# Mutations in a minibinder designed against flavodoxin

The starting design was a 93-residue helical minibinder that rested against its target, flavodoxin, through helices 1 and 5.

Target sequence: MRRLLIVHHTPSPHMQEMFEAVVSGATDPEIEGVEVVRRPALTVSPIEMLEADGYLLGTPANLGYISGALKHAFDVCYYLCLDTTRGRSFGAYIHGNEGTEGAERAVDAITTGLGWVQAAETVVVMGKPSKADIEACWNLGATVAAQLMG

Starting binder sequence: GVELTEEEIEGFLARMNFLFWIVARKFGPEEARRVREEARELLREAGGDALEAHRMLVRKNPKIFRSLKPNERRAILISLRRRARIREEELNQ

Predicted complex (target, then binder):
């Protein structure tokens, strides 16, 4: 059984809609042998990060950066994960109202430092998510989860 | 039959965005754009049958599709098959 860990900060209705779509895609019945574990970024433990075979990262870009909760998760887990998790897959979804580039750079810098491998294009949504944006979130979840199948 | 709308075509192309992302990374953005436009044309030729359009795309792009990992190929098909199921349900209602 492979494990996909969704580490998310979901403070808004827009992030909730995106998160739910990602979970729905990651848990599609055609994806077998992958257990999806969802954890708020503020409460995820280093052991959960170490035990995951792949990751999905969810964050708002309000204030031009990733959420403090997501940054905190990585600050706690970074050195424990550095050698052990190298080469593991990840995807990311980001919501912003004014700009997302700072959040995108932060995710890229952190995951590059950990040696994680991007398994799908990051979903970036500005403002109210469209139907296409929600479908992209579903596809992100399904795509990252499907790549973990044995 | 029923002719395809731009919304239906763009919905099909969105489901293949993972393929286009891989092509851009491995073969460059111009090749990804070419493949995306070819997929559009093949959907029209297949009369909106997304799985048939995908089979035709594979046949026309052997180098690209041989470069895909098995799990990448499965991920693409899962997305295409799910959208096909949704479309069938919508048409049957």
């Amino acid at each position: 059984m492979r494990r996909l860990l969704i580490v998310h900060h979901t403070p808004s209705p827009h992030m909730q809609e995106m998160f739910e779509a990602v979970v729905s895609g990651a848990t599609d019945p055609e994806i077998e042998g992958v257990e999806v574990v969802r954890r708020p970024a503020l409460t995820v433990s280093p052991i959960e990060m170490l035990e995951a075979d792949g990751y999905l990262l969810g964050t708002p870009a309000n204030l031009g950066y990733i959420s403090g909760a997501l940054k905190h998760a990585f600050d706690v887990c970074y050195y424990l994960c550095l050698d052990t998790t190298r080469g593991r897959s990840f995807g990311a979804y980001i919501h912003g109202n004014e700009g997302t580039e700072g959040a995108e750079r932060a995710v890229d810098a952190i995951t590059t430092g950990l040696g994680w491998v991007q398994a799908a294009e990051t979903v970036v949504v500005m403002g109210k998510p469209s139907k296409a944006d929600i479908e992209a979130c579903w596809n992100l979840g399904a795509t990252v989860a499907a790549q973990l199948m044995g | 039959g029923v002719e395809l709308t731009e919304e239906e075509i763009e919905g099909f192309l969105a489901r293949m965005n993972f393929l286009f992302w891989i092509v851009a990374r491995k073969f460059g953005p111009e090749e990804a754009r070419r493949v995306r436009e070819e997929a559009r044309e093949l959907l029209r030729e297949a009369g909106g049958d997304a799985l048939e359009a995908h089979r035709m795309l594979v046949r026309k792009n052997p180098k690209i599709f041989r470069s895909l990992k098995p799990n990448e190929r499965r991920a693409i098909l899962i997305s295409l098959r799910r959208r096909a199921r949704i479309r069938e349900e919508e048409l049957n209602q």

From binder helix 1, F18 lay against target A120, T143 and Q147, while W21 covered the target loop from Q118 to E121. Binder helix 5 ran from N71, near target M149, to R81 and R85, which formed salt bridges with the acidic target loop carrying D28 and E30.

All structures and binding effects here are a model's predictions, presumably sensible estimates but never measured. Each candidate was made from and compared with the best design so far, called the reference.

## 1. R25T

The R25T candidate ranked lower than the starting design. Binder R25, in helix 1, had only grazed target Q118, and threonine made no lasting contact. The long, charged side chain may have been useful at the edge of the interface, although so faint a contact explains little.

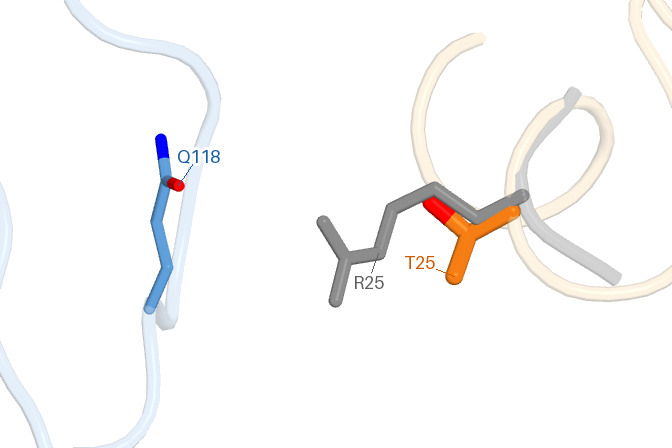
R25T near target Q118, with the old side chain in gray, the new one in orange and the target in blue. The close-ups each come from a single predicted structure, whose polar contacts are dashed; the description keeps to bonds found in a majority of the models.

## 2. F18L+E72M

With F18L+E72M, the modelled interaction became much weaker. Binder F18 had contacted target A120, T143 and Q147, whereas binder E72, in helix 5, had just brushed Q147. The candidate could not be placed reliably on the target. Loss of the aromatic ring is a plausible cause, but the effects of the two mutations could not be separated.

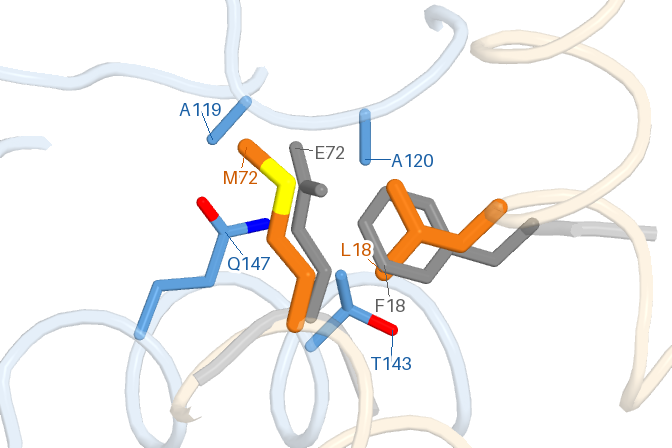
F18L+E72M with target A119, A120, T143 and Q147.

## 3. R81Y

R81Y was expected to hurt binding greatly. Binder R81 had formed a salt bridge with target E30, and with tyrosine there the model found no dependable arrangement of the complex. A neutral ring cannot replace that charge pairing, which suggests that the acidic loop favored a positive partner here.

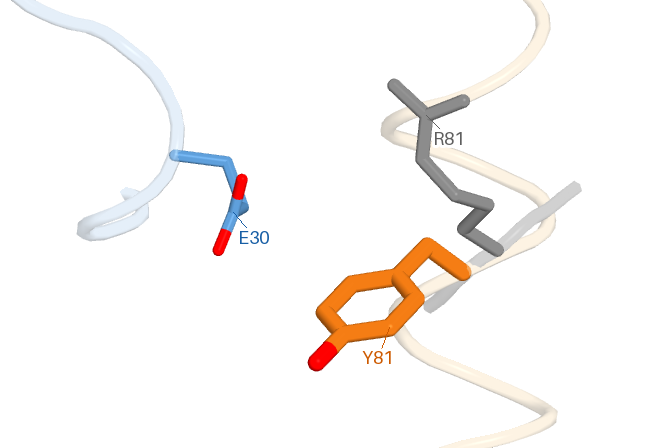
R81Y beside target E30.

## 4. E72P

By the model, E72P made the design far less likely to bind. Proline kept the marginal contact with target Q147, and binder I78 gained a contact with target D28, so the contacts did not explain the decline. Proline restricts the backbone and lacks an amide hydrogen, and may have disturbed this end of helix 5.

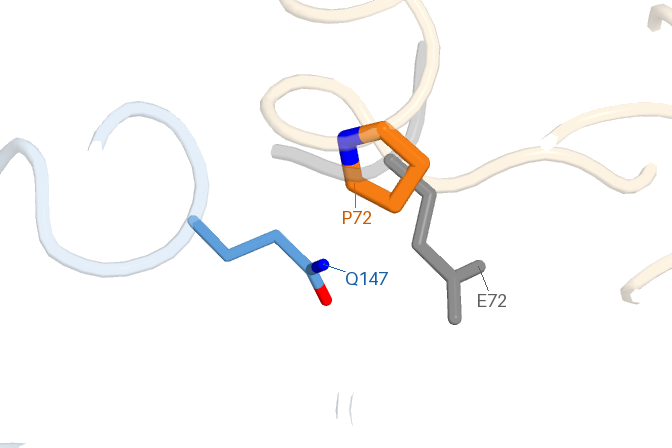
E72P beside target Q147.

## 5. A75E

The A75E candidate ranked far below the reference. The methyl group of binder A75 had rested on target T143, and glutamate left the binder's placement uncertain. A longer, charged side chain was probably difficult to accommodate where helix 5 came so close to the target helix.

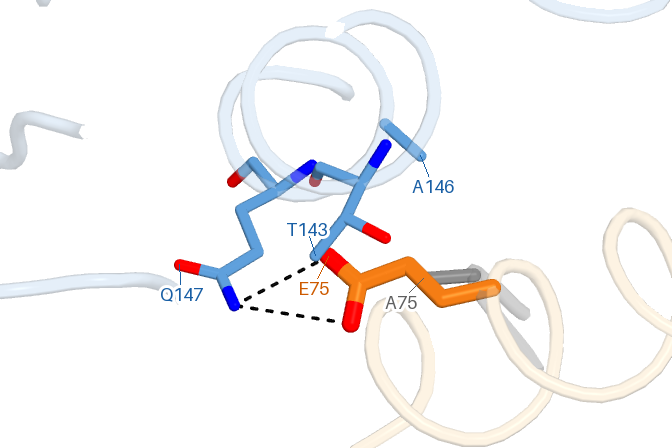
A75E with target T143, A146 and Q147.

## 6. F18I+W21L

F18I+W21L sharply weakened the modelled interaction. Together, binder F18 and W21 had covered the target's Q118 to E121 loop and the neighboring T143 and Q147. With both replaced, no convincing complex emerged. Smaller aliphatic side chains apparently could not stand in for the pair of broad rings, though each mutation's share remained unknown.

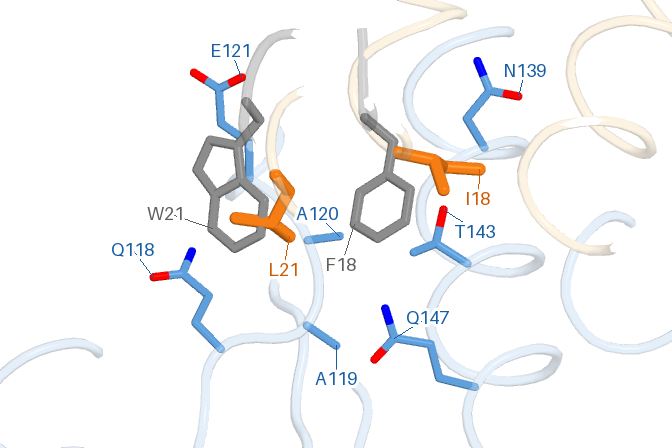
F18I+W21L with target Q118, A119, A120, E121, N139, T143 and Q147.

## 7. F18A

F18A was predicted to hurt binding severely. Alanine still reached target T143 but lost A120 and Q147. Binder A14 gained a contact with target A136, and binder W21 a hydrogen bond to the backbone of target Q118, without making up the difference. This single mutation pointed to a need for bulk at binder position 18.

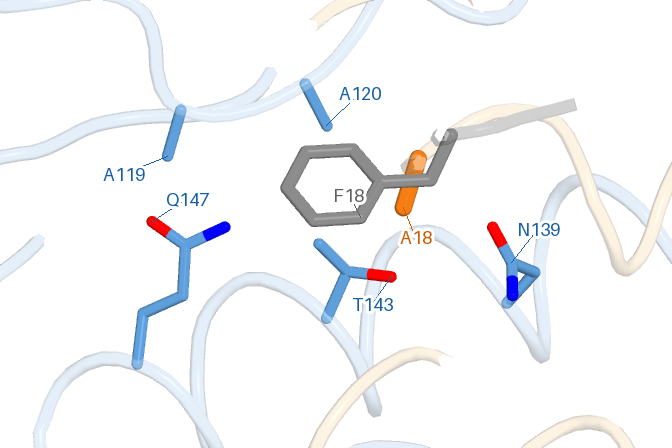
F18A with target A119, A120, N139, T143 and Q147.

## 8. N17R+M56K

The N17R+M56K candidate ranked far higher and became the reference. Binder N17 had made no persistent contact. Arginine lay along target E121, V123 and A136, formed a salt bridge with E121, and hydrogen-bonded to the backbone of E121 and T122. Its length and positive, hydrogen-donating tip suit a site offering both a carboxylate and backbone carbonyls.

Elsewhere, binder A14 met target A132 and E135, and the backbone of binder F18 bonded to target N139, while binder N71 and A75 drew away from target Q147 and T143, respectively. Binder position 56, in helix 3, had no stable target contact before or after. N17R was therefore the likelier source of the gain, but neither mutation was tested alone, and both were carried forward.

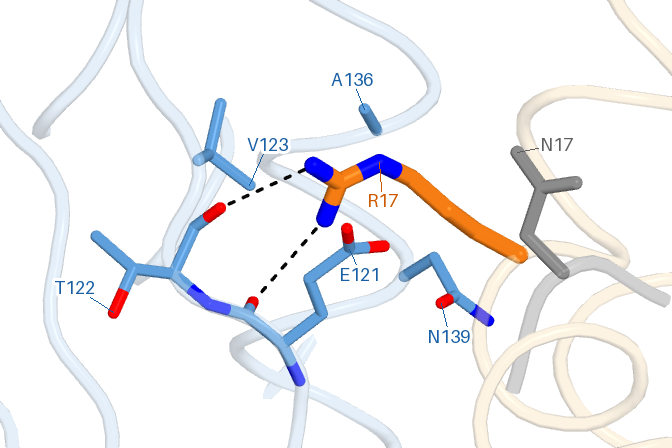
N17R with target E121, T122, V123, A136 and N139.

## 9. F18E

Introducing F18E made the modelled interaction much weaker. Binder F18 had contacted target T143 and Q147; glutamate instead touched A120 and T143 and hydrogen-bonded to the backbone of target E121. Binder N71 and A75 recovered their earlier contacts, but binder A14 lost target A132 and E135, and binder R15 lost its backbone hydrogen bond to target N139. A charged group seemed a poor substitute for the large nonpolar ring.

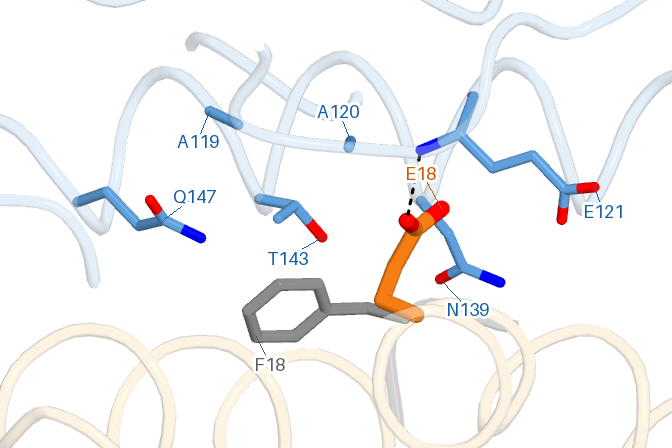
F18E with target A119, A120, E121, N139, T143 and Q147.

## 10. W21N

W21N left the design much less likely to bind, according to the model. Binder W21 had spanned target Q118 through E121, and the asparagine variant could not be positioned with confidence. A small polar amide presumably lacked the flat surface needed to cover this loop.

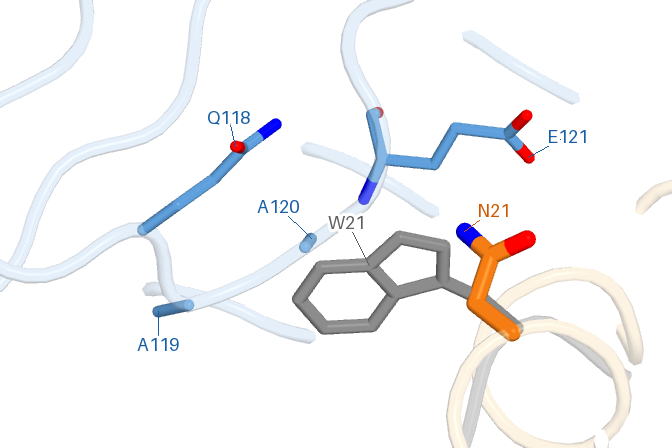
W21N, laid onto the earlier design's pose, with target Q118, A119, A120 and E121.

## 11. A75G

The A75G candidate ranked much lower. Like alanine in the reference, glycine only skimmed target T143 and A146. Binder N71 gained contact with target Q147, and binder R74 bonded to the backbone of target A146 and M149. However, binder E7 lost its salt bridge with target K131, and binder A14 and R15 lost their packing against target E135. Glycine may have loosened helix 5 and shifted the binder at the expense of helix 1.

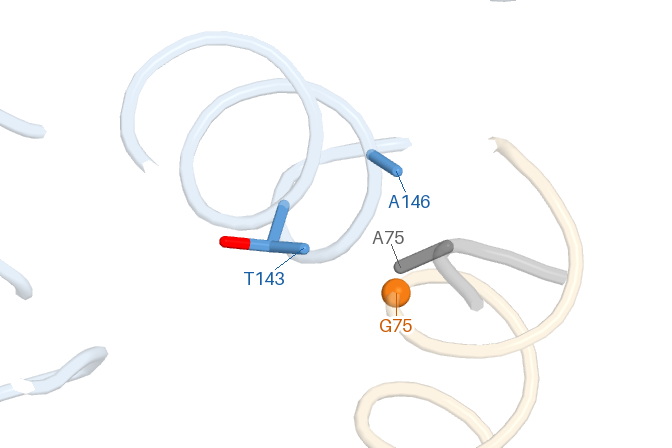
A75G with target T143 and A146.

## 12. R15A+N71S

R15A+N71S left the ranking essentially unchanged and was not retained. Binder R15 had lain against target E135 and W138, with a salt bridge to E135, whereas alanine merely grazed target N139. At binder position 71, serine exchanged a hydrogen bond to the backbone of target M149 for contact with Q147. Gains elsewhere, including binder F18 against target A120 and binder A75 against target T143, may have offset the losses.

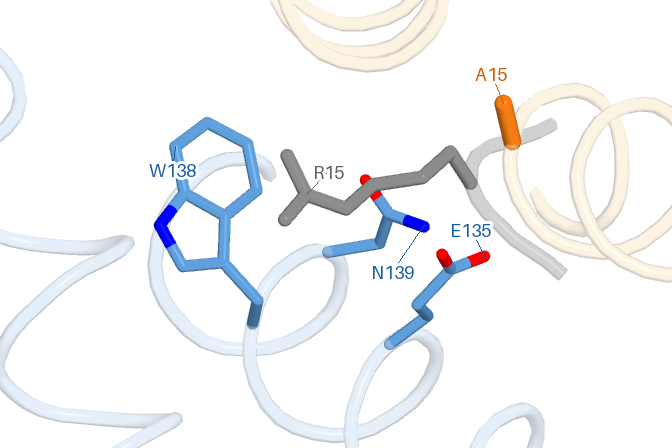
R15A with target E135, W138 and N139.

## 13. R82H

R82H was expected to help binding, and this candidate became the reference. Histidine gave up the arginine's salt bridge with target D28 but stayed against target W138. Binder R85 took over the pairing with D28, and binder I78 gained contact with W138. The compact polar ring may have given its neighbors room to settle.

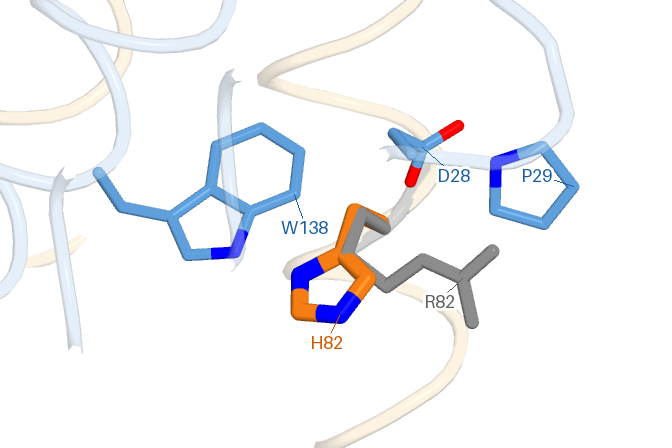
R82H with target D28, P29 and W138.

## 14. R74V

With R74V, the modelled interaction was about as strong as before, and the reference was kept. Binder R74 had leaned on target M149, which valine scarcely reached. That contact at the end of the target chain appeared to contribute little.

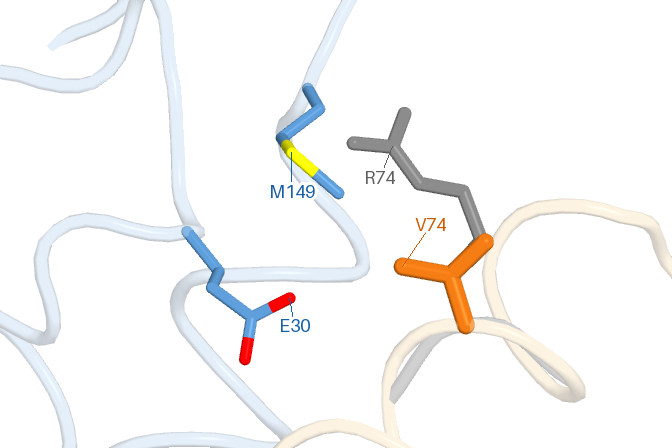
R74V with target E30 and M149.

## 15. H82F

The H82F candidate ranked far lower than the reference. Phenylalanine still contacted target W138, and binder A75 regained target T143, but binder A14 lost target A132 and E135, and binder R17 lost target V123. Arginine, histidine and phenylalanine all reached W138, so that contact alone did not account for their order. A wholly nonpolar ring near the acidic loop may have changed how the binder sat.

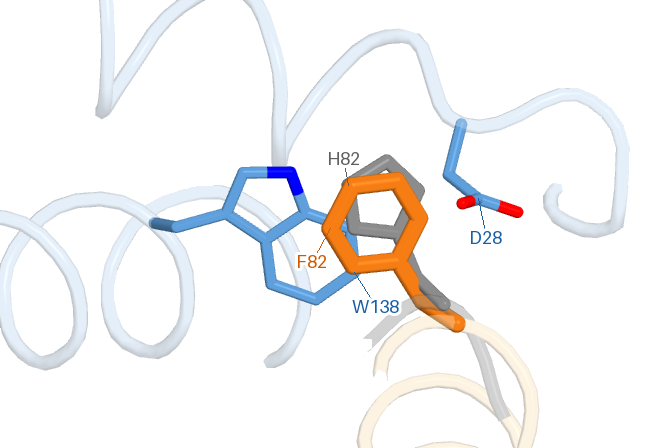
H82F with target D28 and W138.

## The final design and what the target favors

The best design carried N17R+M56K+R82H. It ranked far above the starting design, and its interface was predicted with confidence.

Final binder sequence: GVELTEEEIEGFLARMRFLFWIVARKFGPEEARRVREEARELLREAGGDALEAHRKLVRKNPKIFRSLKPNERRAILISLRHRARIREEELNQ

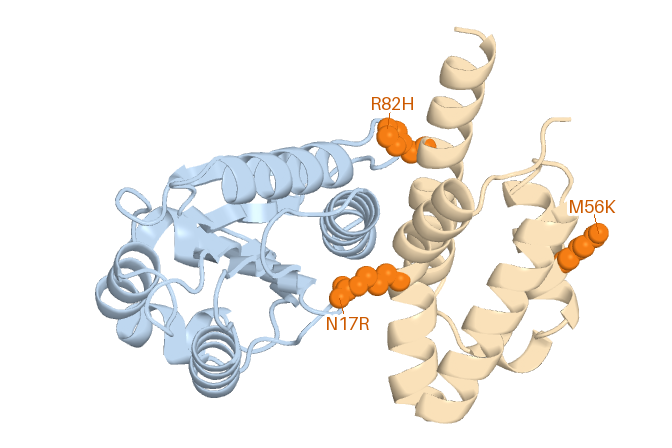
The final complex, with the target in pale blue, the binder in pale orange and the side chains that differ from the start as orange spheres.

On binder helix 1, the predictions favored large aromatic side chains, with F18 against target T143 and Q147 and W21 across the target's Q118 to E121 loop. They also favored R17, introduced together with K56, reaching target E121 and the adjacent backbone.

On binder helix 5, they favored alanine at position 75 over glycine or glutamate, a positive R81 facing target E30, and the compact, polar H82 against target W138. Binder I78 and R85 also engaged the acidic loop, though neither was varied. Binder R74, and R15 and N71 as a pair, tolerated the replacements tried.

The predictions argued against shrinking the helix 1 aromatics, placing a negative charge at binder position 18 or 75, or replacing R25 with threonine or R81 with tyrosine. Proline at position 72 and phenylalanine at position 82 were likewise disfavored, even though both preserved the local contact.